# Mutating a minibinder against an exonuclease domain-containing protein

Target, an exonuclease domain-containing protein (possibly a single domain of it): MAKEIVIFDVETNGMKGSSVLSISAIKLRIDDNLETWEKLGEYNRFYFRNPGEEINYGAVNVNGLTDEVIREKRSAKVYPKHFLEDIRSFEEFCSGVEHFVAHNIKFDESFIPFKLVKKFDTMIENVDIVRVSWNSKTNSYKWPKLIECANYYKVPFDDANFHESLYDVYITGRILYRMSRYHKTKGRLKKFLT

Starting minibinder: MFELLTEKQIKLVKKYKKKGSKNSDSKEIIKLLVQLVQAYLYLKYKYNMDFDEILKKIKKGFKNNKVFKINEKLIEEFLKELEKIDEEEQ

Computed backbone of the complex, before any changes:
Amino acid sequence: MAKEIVIFDVETNGMKGSSVLSISAIKLRIDDNLETWEKLGEYNRFYFRNPGEEINYGAVNVNGLTDEVIREKRSAKVYPKHFLEDIRSFEEFCSGVEHFVAHNIKFDESFIPFKLVKKFDTMIENVDIVRVSWNSKTNSYKWPKLIECANYYKVPFDDANFHESLYDVYITGRILYRMSRYHKTKGRLKKFLT
Amino acid sequence: MFELLTEKQIKLVKKYKKKGSKNSDSKEIIKLLVQLVQAYLYLKYKYNMDFDEILKKIKKGFKNNKVFKINEKLIEEFLKELEKIDEEEQ
Repeated sequence: MAKEIVIFDVETNGMKGSSVLSISAIKLRIDDNLETWEKLGEYNRFYFRNPGEEINYGAVNVNGLTDEVIREKRSAKVYPKHFLEDIRSFEEFCSGVEHFVAHNIKFDESFIPFKLVKKFDTMIENVDIVRVSWNSKTNSYKWPKLIECANYYKVPFDDANFHESLYDVYITGRILYRMSRYHKTKGRLKKFLT
Repeated sequence: MFELLTEKQIKLVKKYKKKGSKNSDSKEIIKLLVQLVQAYLYLKYKYNMDFDEILKKIKKGFKNNKVFKINEKLIEEFLKELEKIDEEEQ
């Protein structure tokens, strides 16, 4: 039976307790054999920091979401300025979906105010596959960055057009597709979807 | 201000607030230290950066912050201890 999944990414002004600055997602339908992948929709919203919250330049320097950028990204659509006023919008996009995917999903789900029933983390599921580097203190491989996974699965990465968390969502989706074709990881994806 | 920081992180912030208050306003230094904890954890856990990369990004992000500039060496020491505490708490 085909499953609907949501692949998503959250950018913020810092760790939990700080403002959500963007949520991006795609919704896909995938059949039981992992052969047919159909895009059902996209979600791409940007939010200002909550009133009185100072910009955290350590975070924003990396995600690029200054007030000016947020204003530009919001220009085509009217919706609430702050995430807390718009929580139901993303929940409605995810309506009926039980399967969620993100790179480092524990971080991103911590900002989502509704339950993610089933989760697949492209970071965790690739620690022992990508094998970035060995950490002798923890006796484990370092957790792979999204770009390290993309490189391993030979997913093209265009840094010149890196233009929002929606791009990262598509990269995550392409990694997931490559995992569905790879003998070491196909079973993990089948287990997640059944 | 200390909402969502661990007890060890709060203790570290208070330690370095005392040190930084010799050169900067106490309210400004403690605010900066809390922002640095938030930025460090964000870059580490959202983006999975190692310490050297985090330090470079933080220096770039806060390059125009006067309190950061005055206390740059102290802040580097703070971030090294923060990394140590975070690894112990994992």

Every structure and binding effect described here was predicted by computation rather than measured.

## Trial 1: Positions 46 and 48

With p.Lys46Glu/p.Asn48Asp, the binder ranked far lower than the starting design, which remained the incumbent. Its Lys46 had formed salt bridges with target Asp9 and Asp108, hydrogen-bonded to the Val10 backbone and rested against Phe107, whereas binder Asn48 had only grazed the target. The variant could not be placed reliably. Charge repulsion at position 46 was a plausible cause, although neither mutation was tested alone.

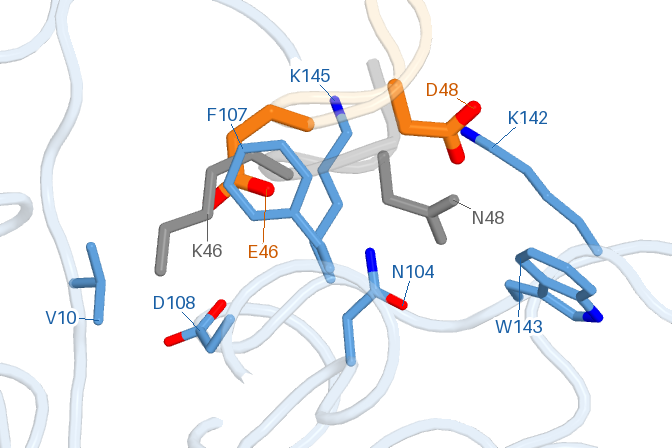
The p.Lys46Glu/p.Asn48Asp sites, with old side chains gray, new ones orange, and target residues including Val10, Phe107 and Asp108 blue. Only one of the repeated predictions is pictured each time, with dashes for its possible hydrogen bonds; only those that persist from model to model count as bonds in the text.

## Trial 2: Positions 4 and 53

The modelled interface deteriorated sharply with p.Leu4Ala/p.Glu53Gly. Alanine scarcely reached target Lys16, where leucine had packed, and glycine gave up the salt bridge to target Lys145. Binder Gln35 and Gln38 also lost hydrogen bonds, so the disturbance extended beyond the shortened side chains.

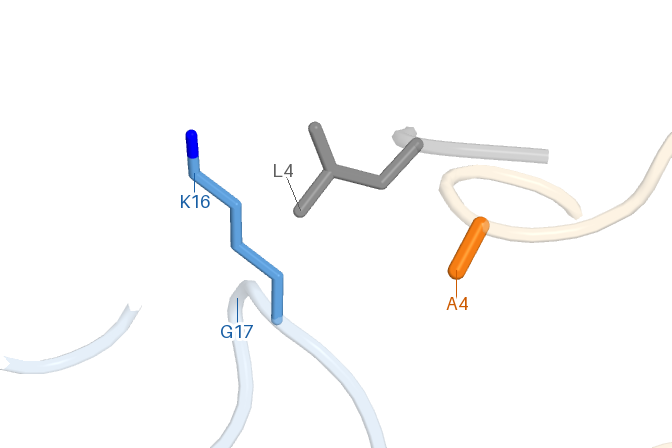
The p.Leu4Ala site beside target Lys16 and Gly17.

## Trial 3: Position 47

The single mutation p.Tyr47Met ranked lower than the incumbent. Methionine preserved the packing against target Val62 but, lacking tyrosine's hydroxyl, lost the hydrogen bond to target Glu11. Binder Gln35 and Gln38 again lost hydrogen bonds. Hydrophobic contact alone seemed insufficient at position 47.

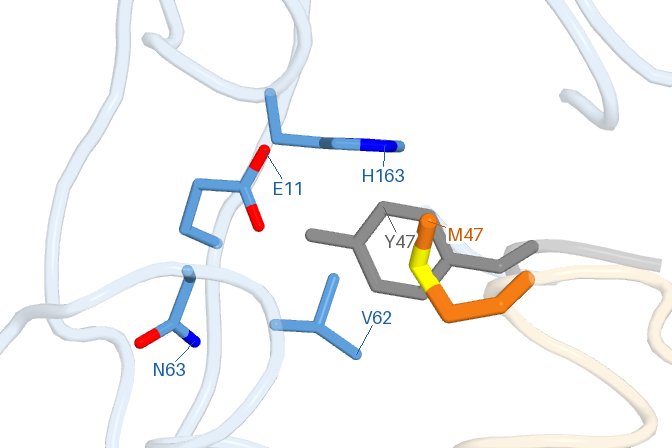
The p.Tyr47Met site with target Glu11, Val62 and Asn63.

## Trial 4: Positions 45 and 53

After p.Tyr45Met/p.Glu53Leu, the ranking was essentially unchanged, and the incumbent stayed. Binder Met45 kept the backbone hydrogen bond to target Asn104 and added packing against Met15, while binder Leu53 lost the salt bridge to target Lys145. A gain may have offset a loss, or both changes may have mattered little.

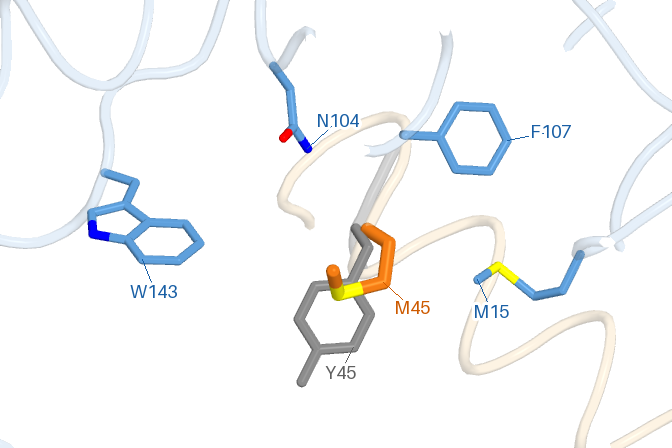
The p.Tyr45Met site among target Met15, Asn104, Phe107 and Trp143.

## Trial 5: Positions 48 and 62

The pair p.Asn48Tyr/p.Phe62Gly ranked far lower, and no dependable binding arrangement emerged. Binder Phe62 had lain against target Tyr57 and Gly58. Glycine removed that ring and may have loosened the third helix, while a bulky tyrosine at position 48 may have crowded the target loop around Trp143. The trial could not separate these possibilities.

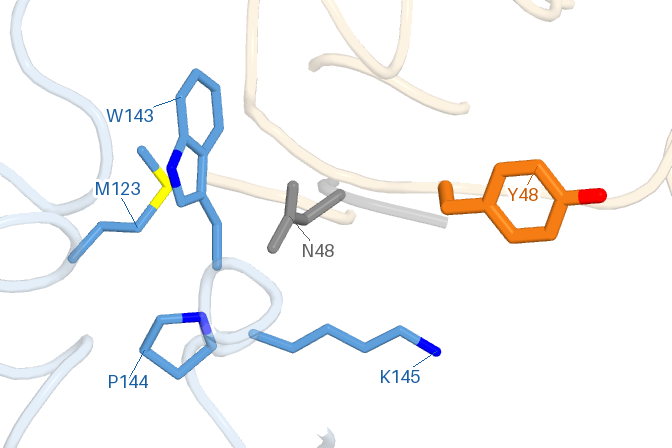
The p.Asn48Tyr site, overlaid on the earlier design's pose, near target Met123, Trp143, Pro144 and Lys145.

## Trial 6: Positions 31 and 42

With p.Lys31Gln/p.Tyr42Ile, the modelled interface improved, and the variant became the incumbent. Position 31 lost its salt bridge to target Glu54, and position 42 its hydrogen bonds to target Glu11 and Asn63. The smaller isoleucine sat against target Gly14, Gly58 and Ala59, while binder Leu43 and Tyr45 gained packing and the Gln38 backbone bonded to target Asn56.

A better seating of the second helix may have outweighed the polar losses, though neither mutation could be credited alone. The hydrogen bonds lost by binder Gln35 and Gln38 in trials 2 and 3 vanished here too, so their loss was unlikely to explain those results by itself.

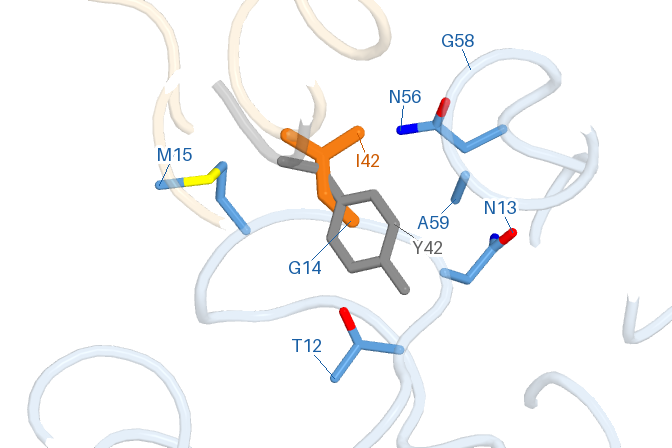
The p.Tyr42Ile site with target Gly14, Asn56, Gly58 and Ala59.

## Trial 7: Positions 39 and 53

Introducing p.Ala39Pro/p.Glu53Asp made the modelled interface deteriorate greatly. The contacts offered little explanation: aspartate retained the salt bridge to target Lys145, and proline packed more closely against target Asn56 and Gly58 than alanine had. Proline lacks the backbone NH that a helix needs, however, and may have strained the second helix. Consistent with this, the neighbouring binder Gln38 lost its backbone bond to target Asn56.

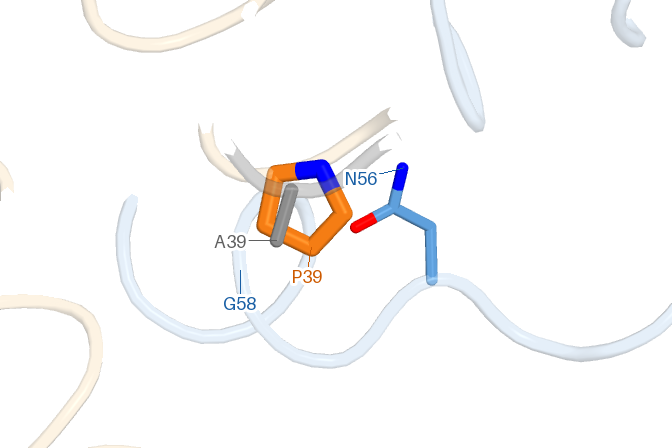
The p.Ala39Pro site facing target Asn56 and Gly58.

## Trial 8: Position 61

The single mutation p.Gly61Ala ranked higher and was carried forward. Glycine had hardly reached target Asn61, whereas alanine packed against both that residue and target Tyr57. Binder Gln35 also gained contact with Tyr57, although binder Lys57 lost a backbone hydrogen bond. The added methyl group probably filled a small gap, and alanine's preference for helices may have helped.

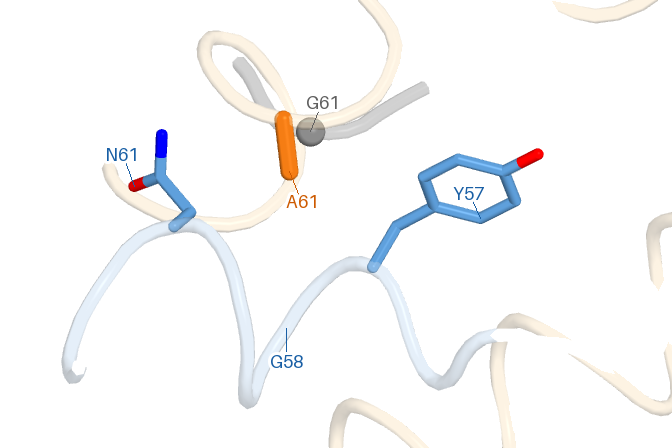
The p.Gly61Ala site beside target Tyr57, Gly58 and Asn61.

## Trial 9: Positions 35 and 39

Under p.Gln35Asn/p.Ala39Ser, the modelled interface improved, giving a new incumbent. Binder Gln35 had hydrogen-bonded to target Glu54; the shorter asparagine bonded instead to the target backbone at Ile55 and Tyr57. Where alanine had made only glancing contact, serine hydrogen-bonded to target Asn56 and the Gly58 backbone. Together, these short polar side chains appeared to suit the exposed groups where a target loop entered a helix.

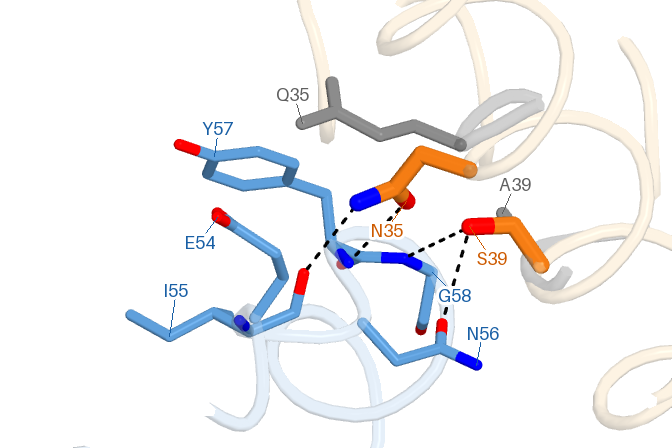
The p.Gln35Asn/p.Ala39Ser sites along target Glu54 to Gly58.

## Trial 10: Position 47

The variant carrying p.Tyr47Ile ranked far lower and could not be positioned with confidence. Tyrosine had hydrogen-bonded to target Glu11 and leaned on Val62. Isoleucine lacked the hydroxyl, as methionine had, and was also shorter and branched near the backbone, which may explain its larger penalty.

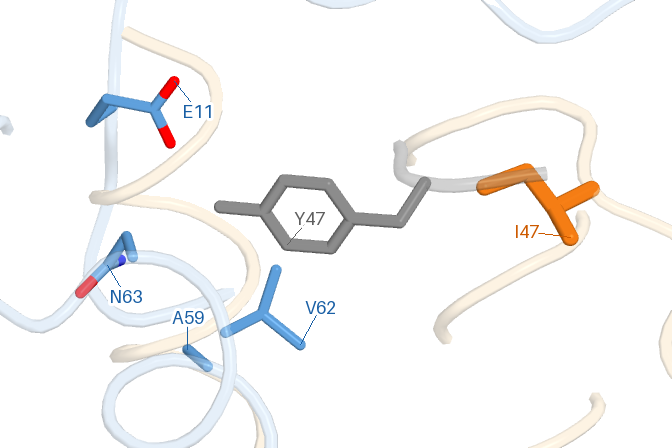
The p.Tyr47Ile site, overlaid on the earlier design's pose, with target Glu11, Ala59, Val62 and Asn63.

## Trial 11: Positions 45 and 47

With p.Tyr45Glu/p.Tyr47Thr, the modelled interface deteriorated severely. Glutamate still contacted target Met15 and Asn104, but threonine lost the bond to target Glu11 and only brushed Val62. Binder Lys46 also lost its salt bridge to target Asp9. Earlier trials made the removal of Tyr47 a likely contributor, without clearing the glutamate.

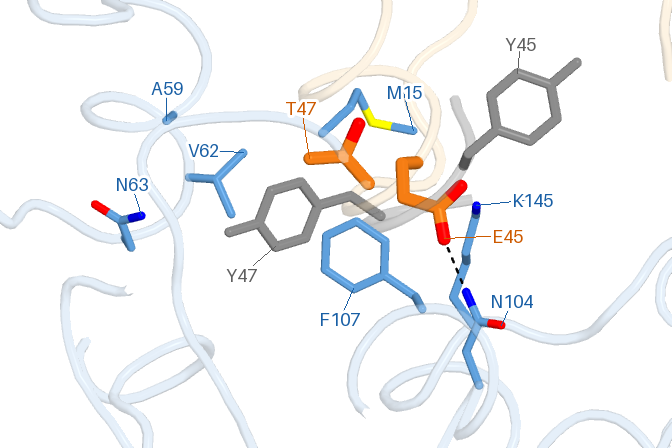
The p.Tyr45Glu/p.Tyr47Thr sites with target Met15, Val62, Asn104 and Phe107.

## Trial 12: Position 42

The conservative mutation p.Ile42Leu ranked lower. Both isomers packed against target Gly14, Ala59 and Phe107, so their direct contacts did not explain the difference. Binder Leu43 lost contact with target Gly58, while binder Lys57 regained a backbone bond to target Asn61, suggesting that the altered branching shifted the fit.

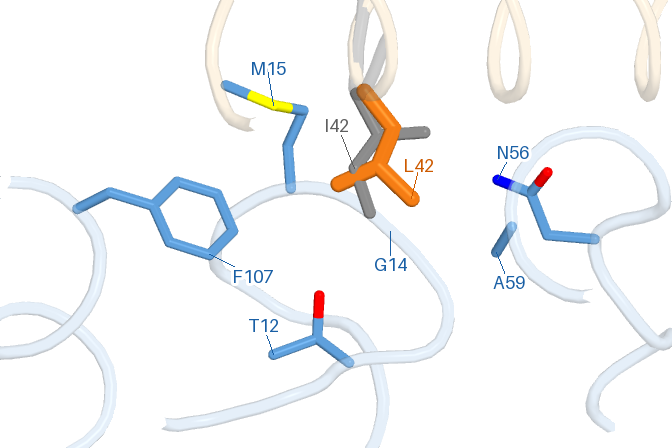
The p.Ile42Leu site among target Gly14, Ala59 and Phe107.

## Trial 13: Position 62

Following p.Phe62Val, the modelled interface deteriorated. Phenylalanine had packed against target Tyr57, but valine made no lasting contact with the target. Binder Leu32, Asn65 and Val67 met Tyr57 instead, apparently without making up for the aromatic ring.

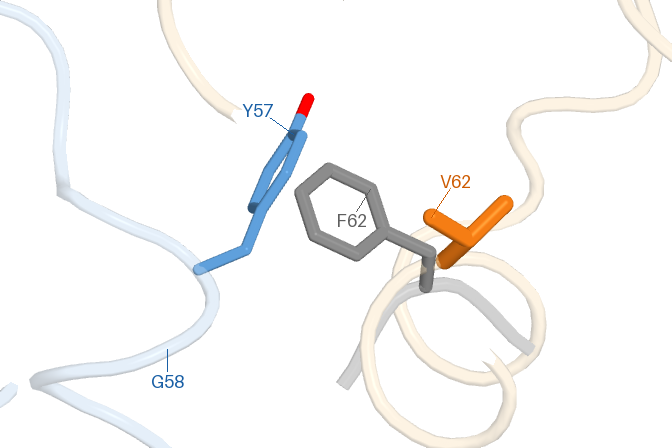
The p.Phe62Val site near target Tyr57 and Gly58.

## Trial 14: Position 41

The design with p.Leu41Ile ranked lower than the incumbent. Either side chain rested against target Met15, leaving no clear cause in the contacts. Isoleucine's branch near the backbone may have suited this helical position less well.

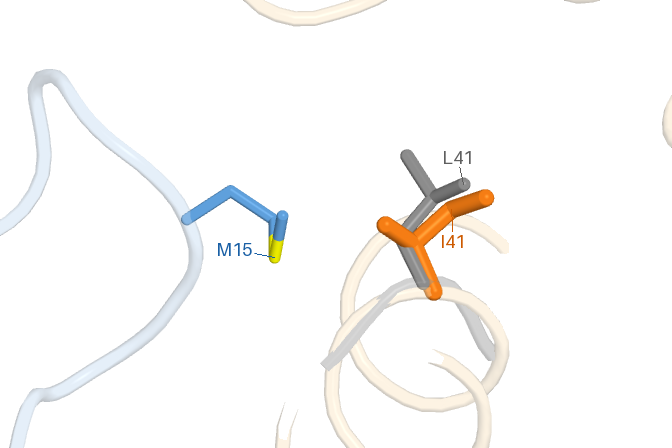
The p.Leu41Ile site beside target Met15.

## Trial 15: Positions 42 and 61

Combining p.Ile42Ser/p.Ala61Val left the ranking about level, and neither mutation was kept. Serine gave up packing against target Gly14 and Phe107 but retained Ala59 and hydrogen-bonded to Asn56. Valine touched the same target residues as alanine, and binder Tyr47 and Lys57 gained hydrogen bonds. New polar contacts may have compensated for the lost packing.

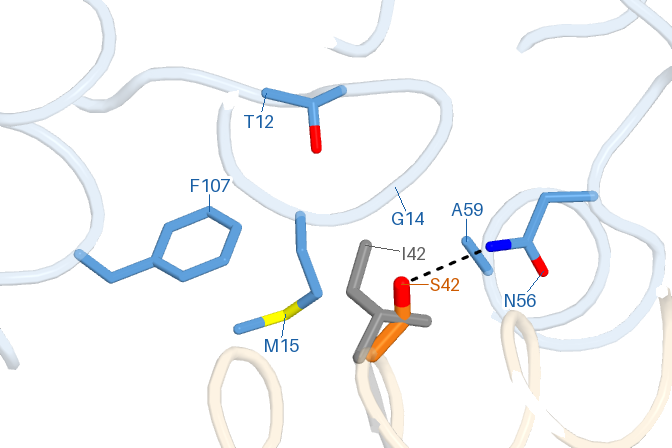
The p.Ile42Ser site with target Gly14, Asn56, Ala59 and Phe107.

## Trial 16: Positions 4 and 43

The pair p.Leu4Trp/p.Leu43Arg ranked far lower. The leucines had touched target Gly17 and Gly58, respectively. Tryptophan spread across target Met15, Lys16, Ser18 and Asn56, and arginine engaged target Asn61 and Val62. Meanwhile, binder Asn35 lost its bonds to the target backbone. The larger side chains may have won their contacts by displacing a better arrangement.

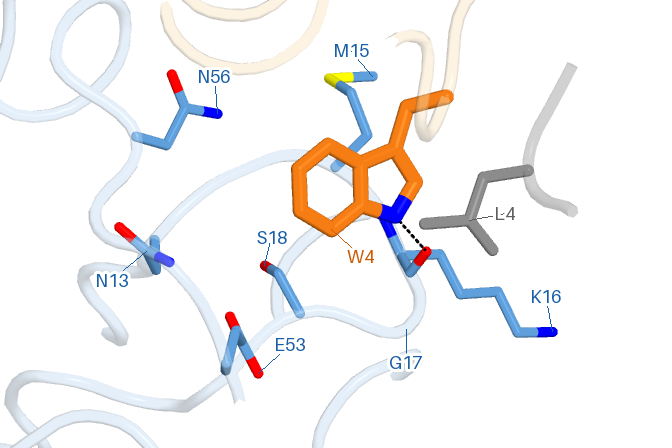
The p.Leu4Trp site near target Met15, Lys16, Gly17, Ser18 and Asn56.

## Trial 17: Positions 35 and 53

With p.Asn35His/p.Glu53Gln, the modelled interface deteriorated steeply. Histidine kept the bonds to the target backbone at Ile55 and Tyr57, glutamine lost the salt bridge to target Lys145, and binder Ile42 parted from target Phe107. Because trial 4 had lost the same bridge at no net cost, histidine's bulk may have contributed, but the cause remained uncertain.

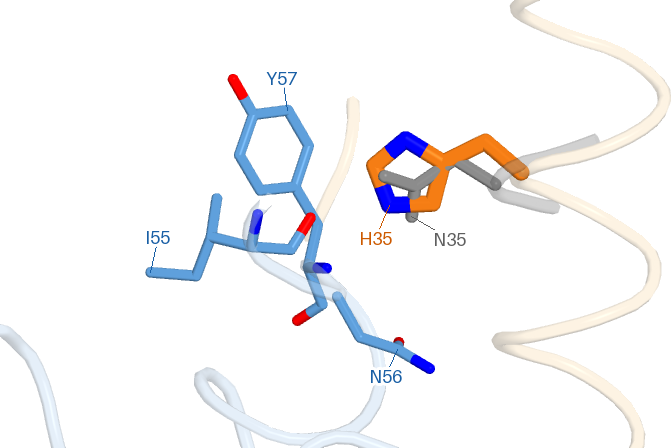
The p.Asn35His site facing target Ile55, Asn56 and Tyr57.

## Trial 18: Position 62

The mutation p.Phe62Asn ranked lower. Asparagine did not maintain phenylalanine's contact with target Tyr57, and binder Ala61 lost its packing too, although binder Val67 and Phe68 now touched that tyrosine. As with valine, a smaller side chain seemed a poor substitute for the ring.

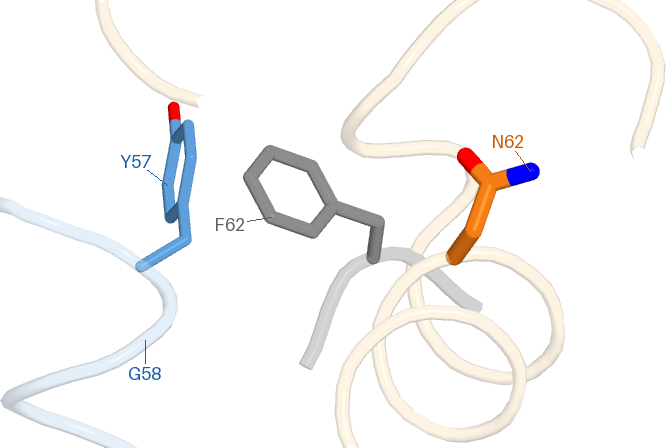
The p.Phe62Asn site near target Tyr57 and Gly58.

## The resulting design

The best design came from trial 9 and carried p.Lys31Gln/p.Gln35Asn/p.Ala39Ser/p.Tyr42Ile/p.Gly61Ala. It ranked far higher than the start, and its interface was predicted with confidence.

Final minibinder: MFELLTEKQIKLVKKYKKKGSKNSDSKEIIQLLVNLVQSYLILKYKYNMDFDEILKKIKKAFKNNKVFKINEKLIEEFLKELEKIDEEEQ

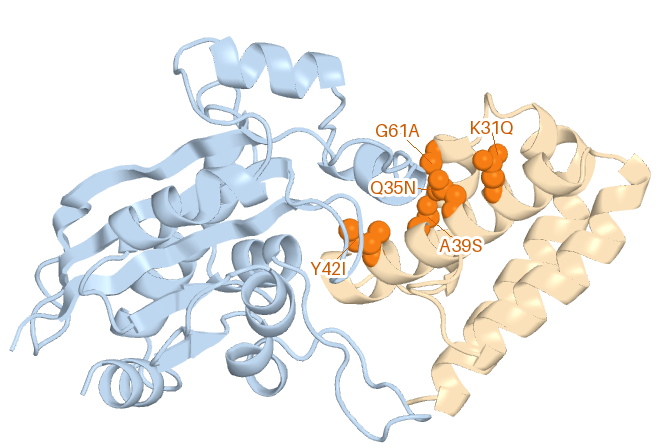
The whole final complex, with the target pale blue, the binder pale orange and side chains that differ from the start as orange spheres.

## What this target wanted from a binder

The predictions favored an interface carried mainly by the binder's second helix. Tyr47 supplied a ring against target Val62 and a hydroxyl for Glu11, and every variant replacing it ranked lower. Beside it, binder Lys46 offered a positive charge to target Asp9 and Asp108. Short polar residues at binder positions 35 and 39, favored as a pair, bonded to the target stretch from Ile55 to Gly58.

Hydrophobic shape mattered position by position. Leucine was preferred to isoleucine at binder position 41, against target Met15, while the reverse held at 42, against target Gly14, Ala59 and Phe107. Serine at 42 was tolerated alongside valine at 61. On the third helix, the predictions favored alanine over glycine at 61 and an aromatic ring at 62, both meeting target Tyr57. Binder Glu53 paired with target Lys145, though its contribution was never isolated.

The predictions argued most directly against removing the rings at binder positions 47 and 62. Paired mutations also cautioned against an acidic residue at 46, proline at 39 and bulkier residues at 4 and 43, even where these added contacts.